# Reading a nanobody's interface with a DUF7508 domain

The starting design is a 118-residue nanobody that sits against a short helix, and the loops and strands around it, in a bacterial DUF7508 domain-containing protein.

Target: MALDQTWEFTALMVASAPGEPGVYALWEKGDLIYYGAALGGTMTIRSRLGDHFSGRDGACTVRATHYSWELSLDPKAREAALLDEYRAAHHRLPRCNAKAA

Starting nanobody: QVQLVESGGGLVQPGGSLRLSCVDSRSLDDVLASNWYRQAPGKERELVAALLKGGIAKYADSVKGRFTISRDNAKNTVYLQMRDLKPEDTAVYYCNLLRYEDVNYSPWGQGTQVTVSS

This is the structural model for those sequences.
């Protein structure tokens, strides 16, 4: 799956992420900590990863060490499916999604 | 208009080699990241290799040790050297450059087809 390929969460590797809509995952040393979506327009996988990297989305996701992404024509639906799969397996949201309020 | 052109694709047997080229009319001096993506039929486009400012290359796990990204500033060209090609490498390959002053990548080009078939 595309989300299995991880990249280091650094400023330059974030620049290599696509300027396209889709979903992304943030990982802290192999632990999945956040799923997110980029819905299109000015909101792209790259721009959302940049927001997390800079701390604009809070202190939880800034701890990420790796990221992955998957292009999607329906990012909201794909994100919901990923969160549902995670919740079914772990009986909770990823820790940074639980704090996204 | 976009001046980025991919070339060098073709039909090869498993184990073969190809070198892809990505030529831009503008200098590479302000490029933050030079990327090669690929898209196999029925699959989403994926990043294969990135050459970062400072000369650091990063690769997808599936191509590590077989693909090498490089650039030639005098020719404004980024290369993807592919060795030990496998049927799984069959895809259209796209080059994409991110410059500091660009808010978006250039529109995707036509790409170059790589077909690995016995």

Nothing here is measured: the structures come from a prediction model, and the effects on binding are presumably reasonable guesses. Numbering runs sequentially along each chain rather than following an antibody scheme.

The binder's three CDR loops gather around the helix. In CDR1, Asn35 hydrogen-bonds to target Ser16. In CDR2, Leu52 lies against target Leu12 and Met13, and Lys58 forms a salt bridge with target Glu8. In CDR3, Leu98 and Tyr105 meet target Ala15, with Tyr105 also reaching Arg46. Framework residues extend the interface to target Gln5, Trp7, Glu20, Trp69 and Leu71.

Each variant edits the reference, meaning the best design so far, and is compared with it.

## 1. Gly54Asp

Q: What happens when Gly54Asp gives this CDR2 position a side chain?

A: By the model, the variant is more likely to bind, and it becomes the reference. Glycine has no steady contact, whereas aspartate rests against target Leu12. Elsewhere, binder Ala33 gains contact with target Ala15, and the backbone of binder Val103 hydrogen-bonds to target Arg46. No salt bridge is added, so the benefit may come from added packing and a steadier loop.

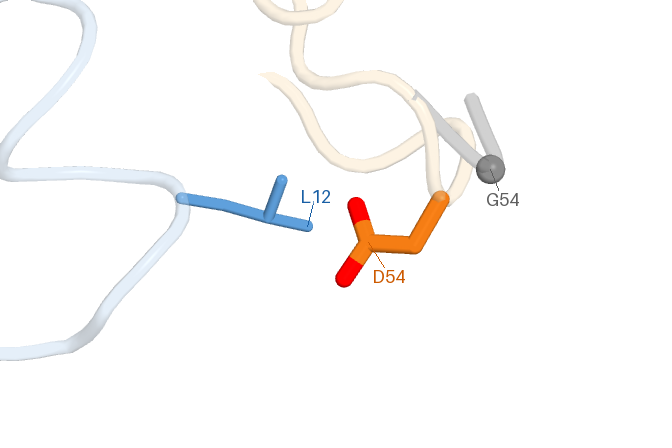
Gly54Asp beside target Leu12, with the old residue in gray, the new side chain in orange and target residues in blue. In every panel, a dashed line is a polar contact in that particular model; the text goes by what most predictions agree on, which may be fewer bonds.

## 2. Ala33Val

Q: How does Ala33Val fare in CDR1?

A: It is less likely to bind in the model, so alanine stays. Valine keeps the contact with target Ala15 and adds Ser16, but binder Glu44 loses target Leu71 and binder Asp54 loses target Leu12. A branched side chain so near the helix may nudge the whole nanobody out of position.

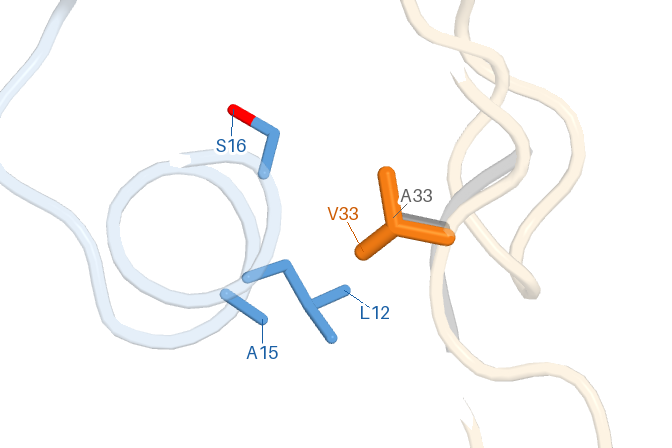
Ala33Val with target Leu12, Ala15 and Ser16.

## 3. Leu32Phe

Q: What does Leu32Phe do at the neighboring CDR1 position?

A: Predicted binding becomes far less likely, and the edit is dropped. Leucine only grazes target Leu12 and Ala15, yet with phenylalanine the model cannot place the nanobody with confidence. The rigid ring may crowd the helix or disturb CDR1, though there is no reliable structure to show which.

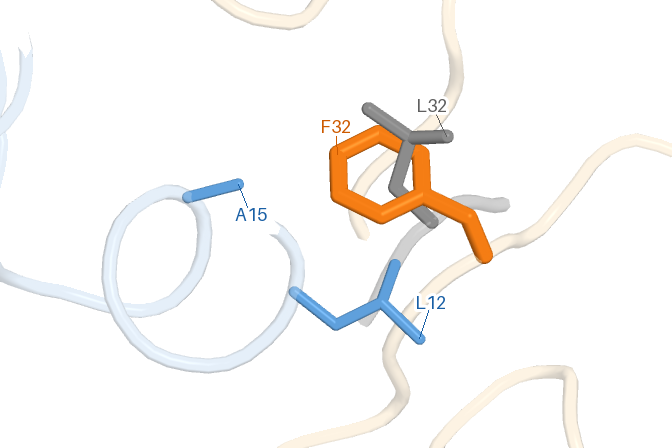
Leu32Phe near target Leu12 and Ala15.

## 4. Leu98Arg

Q: What comes of putting a positive charge in CDR3 with Leu98Arg?

A: The model finds binding about as likely as before, and the reference stands. Both side chains lie against target Ala15 and Arg46. Arginine's hydrocarbon stem can plausibly stand in for leucine, and although its charge comes close to that of target Arg46, no net penalty appears.

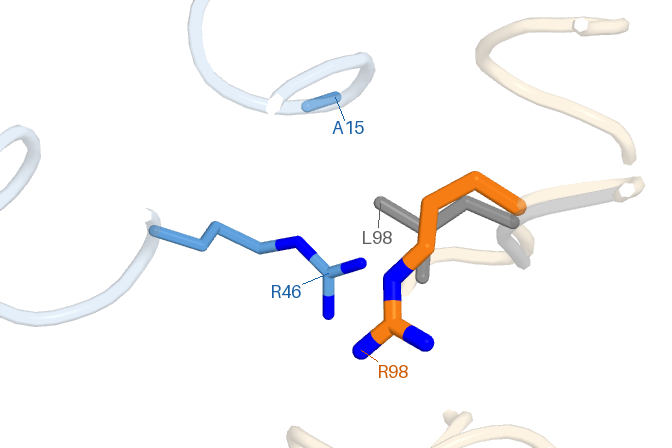
Leu98Arg with target Ala15 and Arg46.

## 5. Val103Tyr

Q: How does an aromatic ring in CDR3, from Val103Tyr, change things?

A: This variant is more likely to bind, according to the model, and takes over as the reference. Valine offers only its backbone hydrogen bond to target Arg46. Tyrosine keeps that bond and also packs against target Ala15 and Arg46. A flat ring suits both alanine's methyl group and arginine's long side chain, which probably explains the gain.

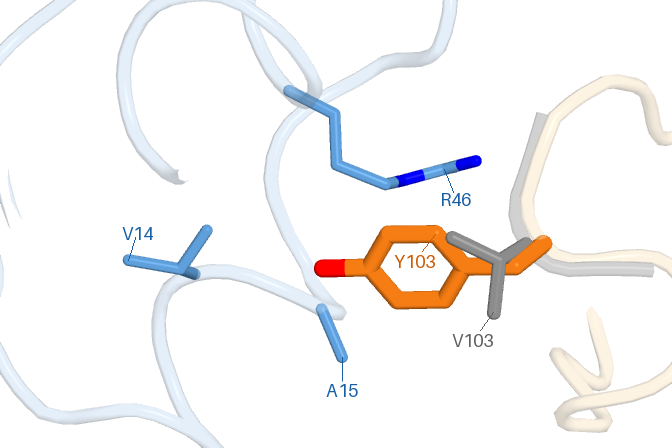
Val103Tyr with target Val14, Ala15 and Arg46.

## 6. Leu52Val

Q: What follows when Leu52Val shortens a CDR2 side chain?

A: The model rates the variant far less likely to bind, so leucine is kept. Leucine spans target Leu12 and Met13, but valine reaches only Leu12, and binder Asp54 loses its own contact there. This hydrophobic patch seems to need leucine's reach.

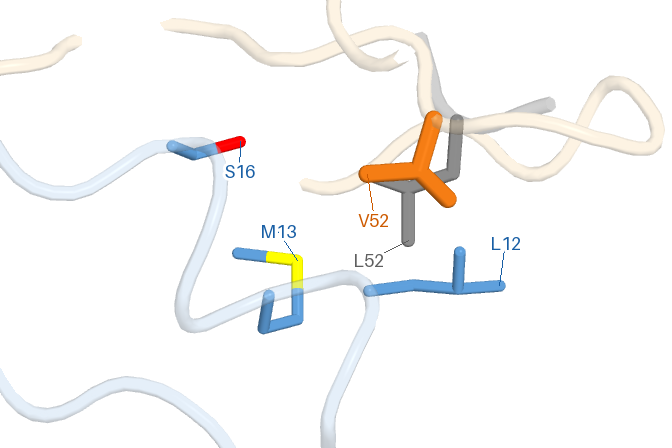
Leu52Val with target Leu12, Met13 and Ser16.

## 7. Asn35Glu

Q: What is the effect of Asn35Glu in CDR1?

A: Binding is far less likely by the model, and the reference is unchanged. Asparagine fits against target Ser16 and hydrogen-bonds to it, while the glutamate variant has no dependable predicted placement. Glutamate is longer, charged and unable to donate a hydrogen bond, any of which could spoil a close polar fit.

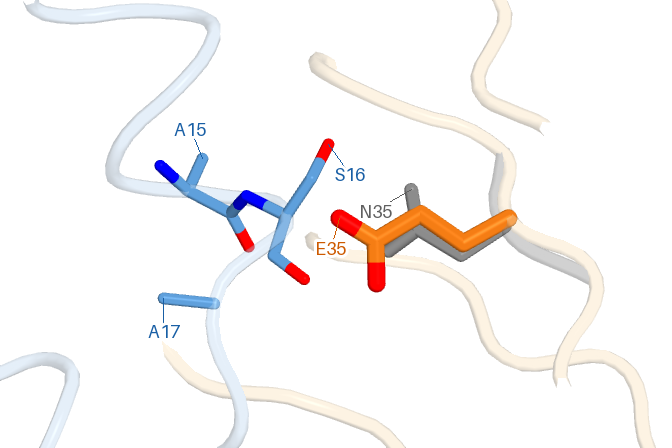
Asn35Glu, with the variant laid onto the earlier design's pose, beside target Ala15, Ser16 and Ala17.

## 8. Leu98Val

Q: What follows when Leu98Val shortens a CDR3 side chain?

A: The model considers it more likely to bind, making this the new reference. Valine touches target Ala15 and Arg46 just as leucine does. The gains come in the framework, where binder Leu47 now meets target Ser16 and binder Trp108 packs against target Glu20. A compact residue may let the nanobody settle closer than either leucine or arginine allows.

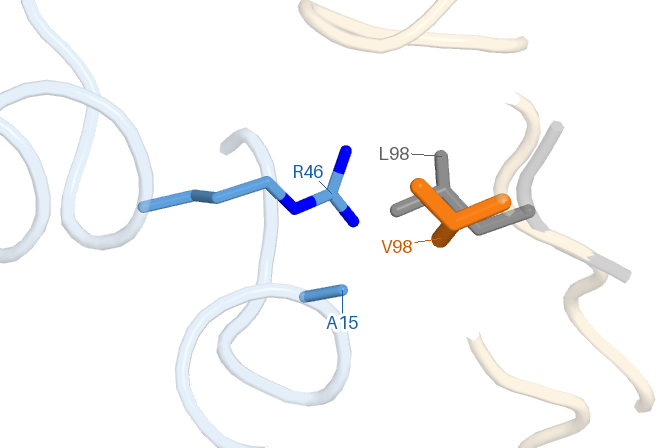
Leu98Val with target Ala15 and Arg46.

## 9. Tyr59Leu

Q: Does Tyr59Leu, in CDR2, make a difference?

A: The predicted likelihood of binding hardly moves, and tyrosine remains. It only brushes target Gln5 and Trp7, and leucine brushes Trp7 alone. The ring apparently contributes little at this edge of the interface.

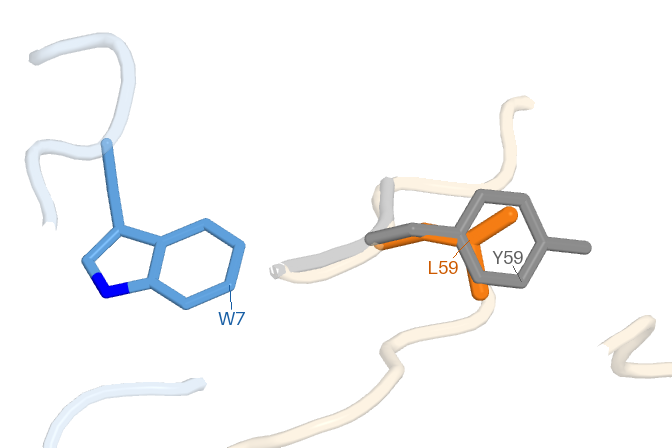
Tyr59Leu near target Trp7.

## 10. Asp54Tyr

Q: How does CDR2 respond to Asp54Tyr?

A: The variant is far less likely to bind, by the model, so aspartate stays. Tyrosine still touches target Leu12, but the framework suffers: binder Tyr37 loses target Pro18, binder Glu44 loses target Leu71, and binder Leu47 loses target Ser16. Taken with the glycine result, this suggests that a small side chain helps here while a bulky one tilts the nanobody.

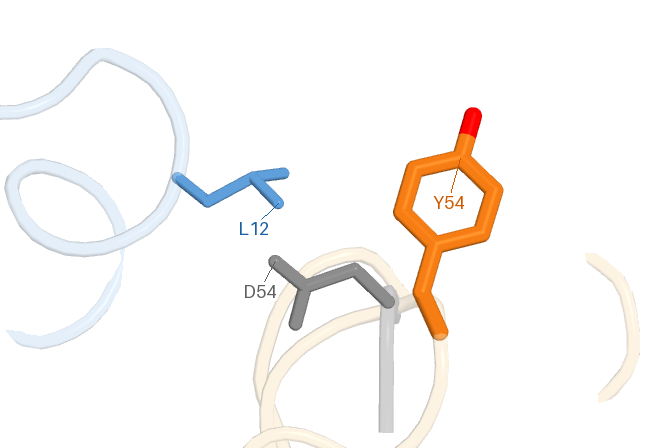
Asp54Tyr beside target Leu12.

## 11. Asn96Trp

Q: What does Asn96Trp do at the base of CDR3?

A: It leaves the design less likely to bind in the model and is set aside. Asparagine has only a faint contact with target Arg46, whereas tryptophan lies against target Pro18 and Gly19. The added contacts do not explain the decline, though the large ring may be awkward to accommodate.

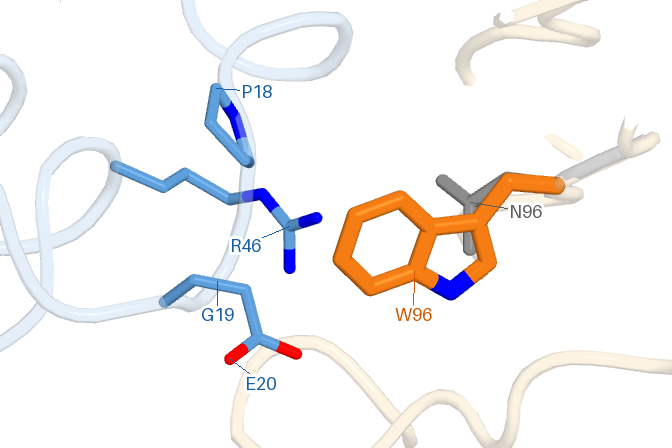
Asn96Trp with target Pro18, Gly19, Glu20 and Arg46.

## 12. Leu52Lys

Q: What happens when Leu52Lys brings a charge into CDR2?

A: By the model, binding becomes less likely, and leucine again stays. Lysine reaches both target Leu12 and Met13, as leucine does, while binder Trp108 loses its packing on target Glu20. A flexible, charged side chain probably suits this greasy patch poorly. Alongside the valine result, it suggests that reach and hydrophobicity both matter.

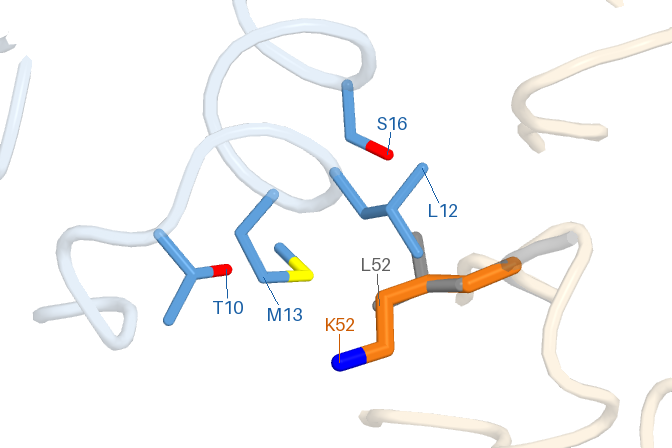
Leu52Lys with target Thr10, Leu12, Met13 and Ser16.

## 13. Tyr59Ser

Q: How does the small polar side chain of Tyr59Ser fare in CDR2?

A: The variant is about as likely to bind as the reference, by the model, and is not adopted. Tyrosine's light touch on target Gln5 and Trp7 shrinks to a light touch on Trp7. Binder Trp108 also stops packing on target Glu20 at no evident cost, so that loss alone is unlikely to explain the Leu52Lys result.

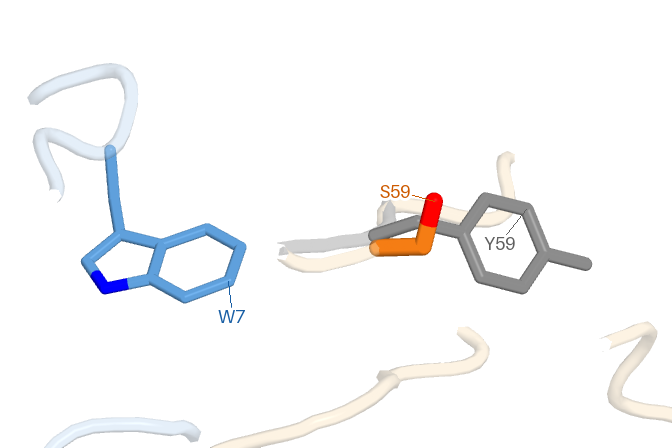
Tyr59Ser near target Trp7.

## 14. Tyr103Trp

Q: What does enlarging the CDR3 ring with Tyr103Trp do?

A: The model sees no real change in the likelihood of binding, so tyrosine is retained. Tryptophan preserves the packing on target Ala15 and Arg46 and the backbone hydrogen bond to Arg46. It adds target Val14, while binder Trp108 loses its packing on target Glu20. Either aromatic ring seems sufficient.

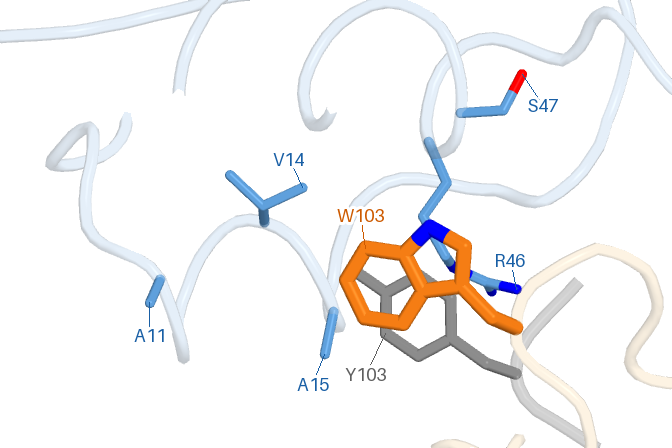
Tyr103Trp with target Ala11, Val14, Ala15, Arg46 and Ser47.

## 15. Leu32Ile

Q: Does moving a side-chain branch with Leu32Ile matter in CDR1?

A: Predicted binding is essentially as likely as before, and the reference holds. Leucine, which by now rests on target Leu12, gives way to an isoleucine resting on target Ala15. The trade looks even, suggesting that the position accepts aliphatic residues of this size, though not phenylalanine's ring.

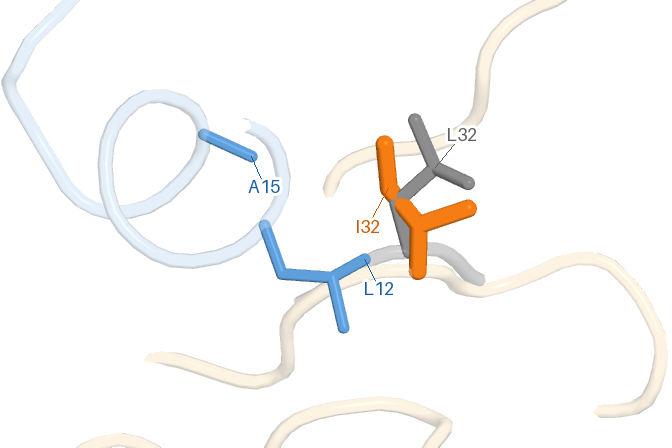
Leu32Ile with target Leu12 and Ala15.

## 16. Tyr59Arg

Q: What comes of a long, charged side chain in CDR2, from Tyr59Arg?

A: Binding is no more or less likely by the model, and the edit is not kept. Arginine skims target Trp7, where tyrosine skims both Gln5 and Trp7, and binder Trp108 no longer packs on target Glu20. With leucine, serine and arginine all tolerated, this side chain appears to do little at the interface.

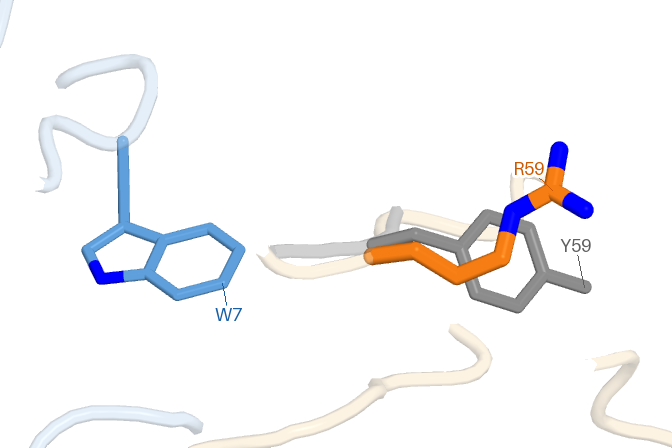
Tyr59Arg near target Trp7.

## The resulting design

The best design overall carries Gly54Asp+Leu98Val+Val103Tyr. By the model, it is far more likely to bind than the starting nanobody, and its interface is predicted with confidence.

Final nanobody: QVQLVESGGGLVQPGGSLRLSCVDSRSLDDVLASNWYRQAPGKERELVAALLKDGIAKYADSVKGRFTISRDNAKNTVYLQMRDLKPEDTAVYYCNLVRYEDYNYSPWGQGTQVTVSS

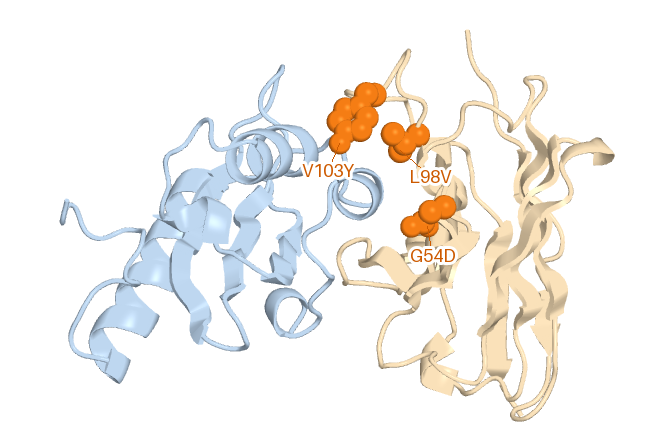
The whole final complex, with the target in pale blue, the binder in pale orange and the side chains that differ from the start as orange spheres.

## What this target wants from a binder

The predictions favor a close fit around the target helix from Leu12 to Ser16. Binder position 52 does best with leucine, hydrophobic and long enough to cover target Leu12 and Met13, supported by a small aspartate at 54. Binder Asn35 supplies a compact polar partner for target Ser16. Around target Ala15 and Arg46, the model prefers valine at binder position 98 and tyrosine or tryptophan at 103. In CDR1 it favors alanine at 33 and leucine or isoleucine at 32, while position 59 in CDR2 is permissive.

Other contacts persist but are not tested by edits. These include the salt bridge from binder Lys58 to target Glu8, the hydrogen bonds from binder Tyr37, Asp61 and Trp108 to target Ser16, Gln5 and Glu20 respectively, and framework packing on target Trp7, Trp69 and Leu71.

The predictions argue against large rings at binder positions 32, 54 and 96, valine at 33, glutamate at 35, and a shorter or charged side chain at 52. They favor an added contact only when the rest of the interface can stay comfortably seated.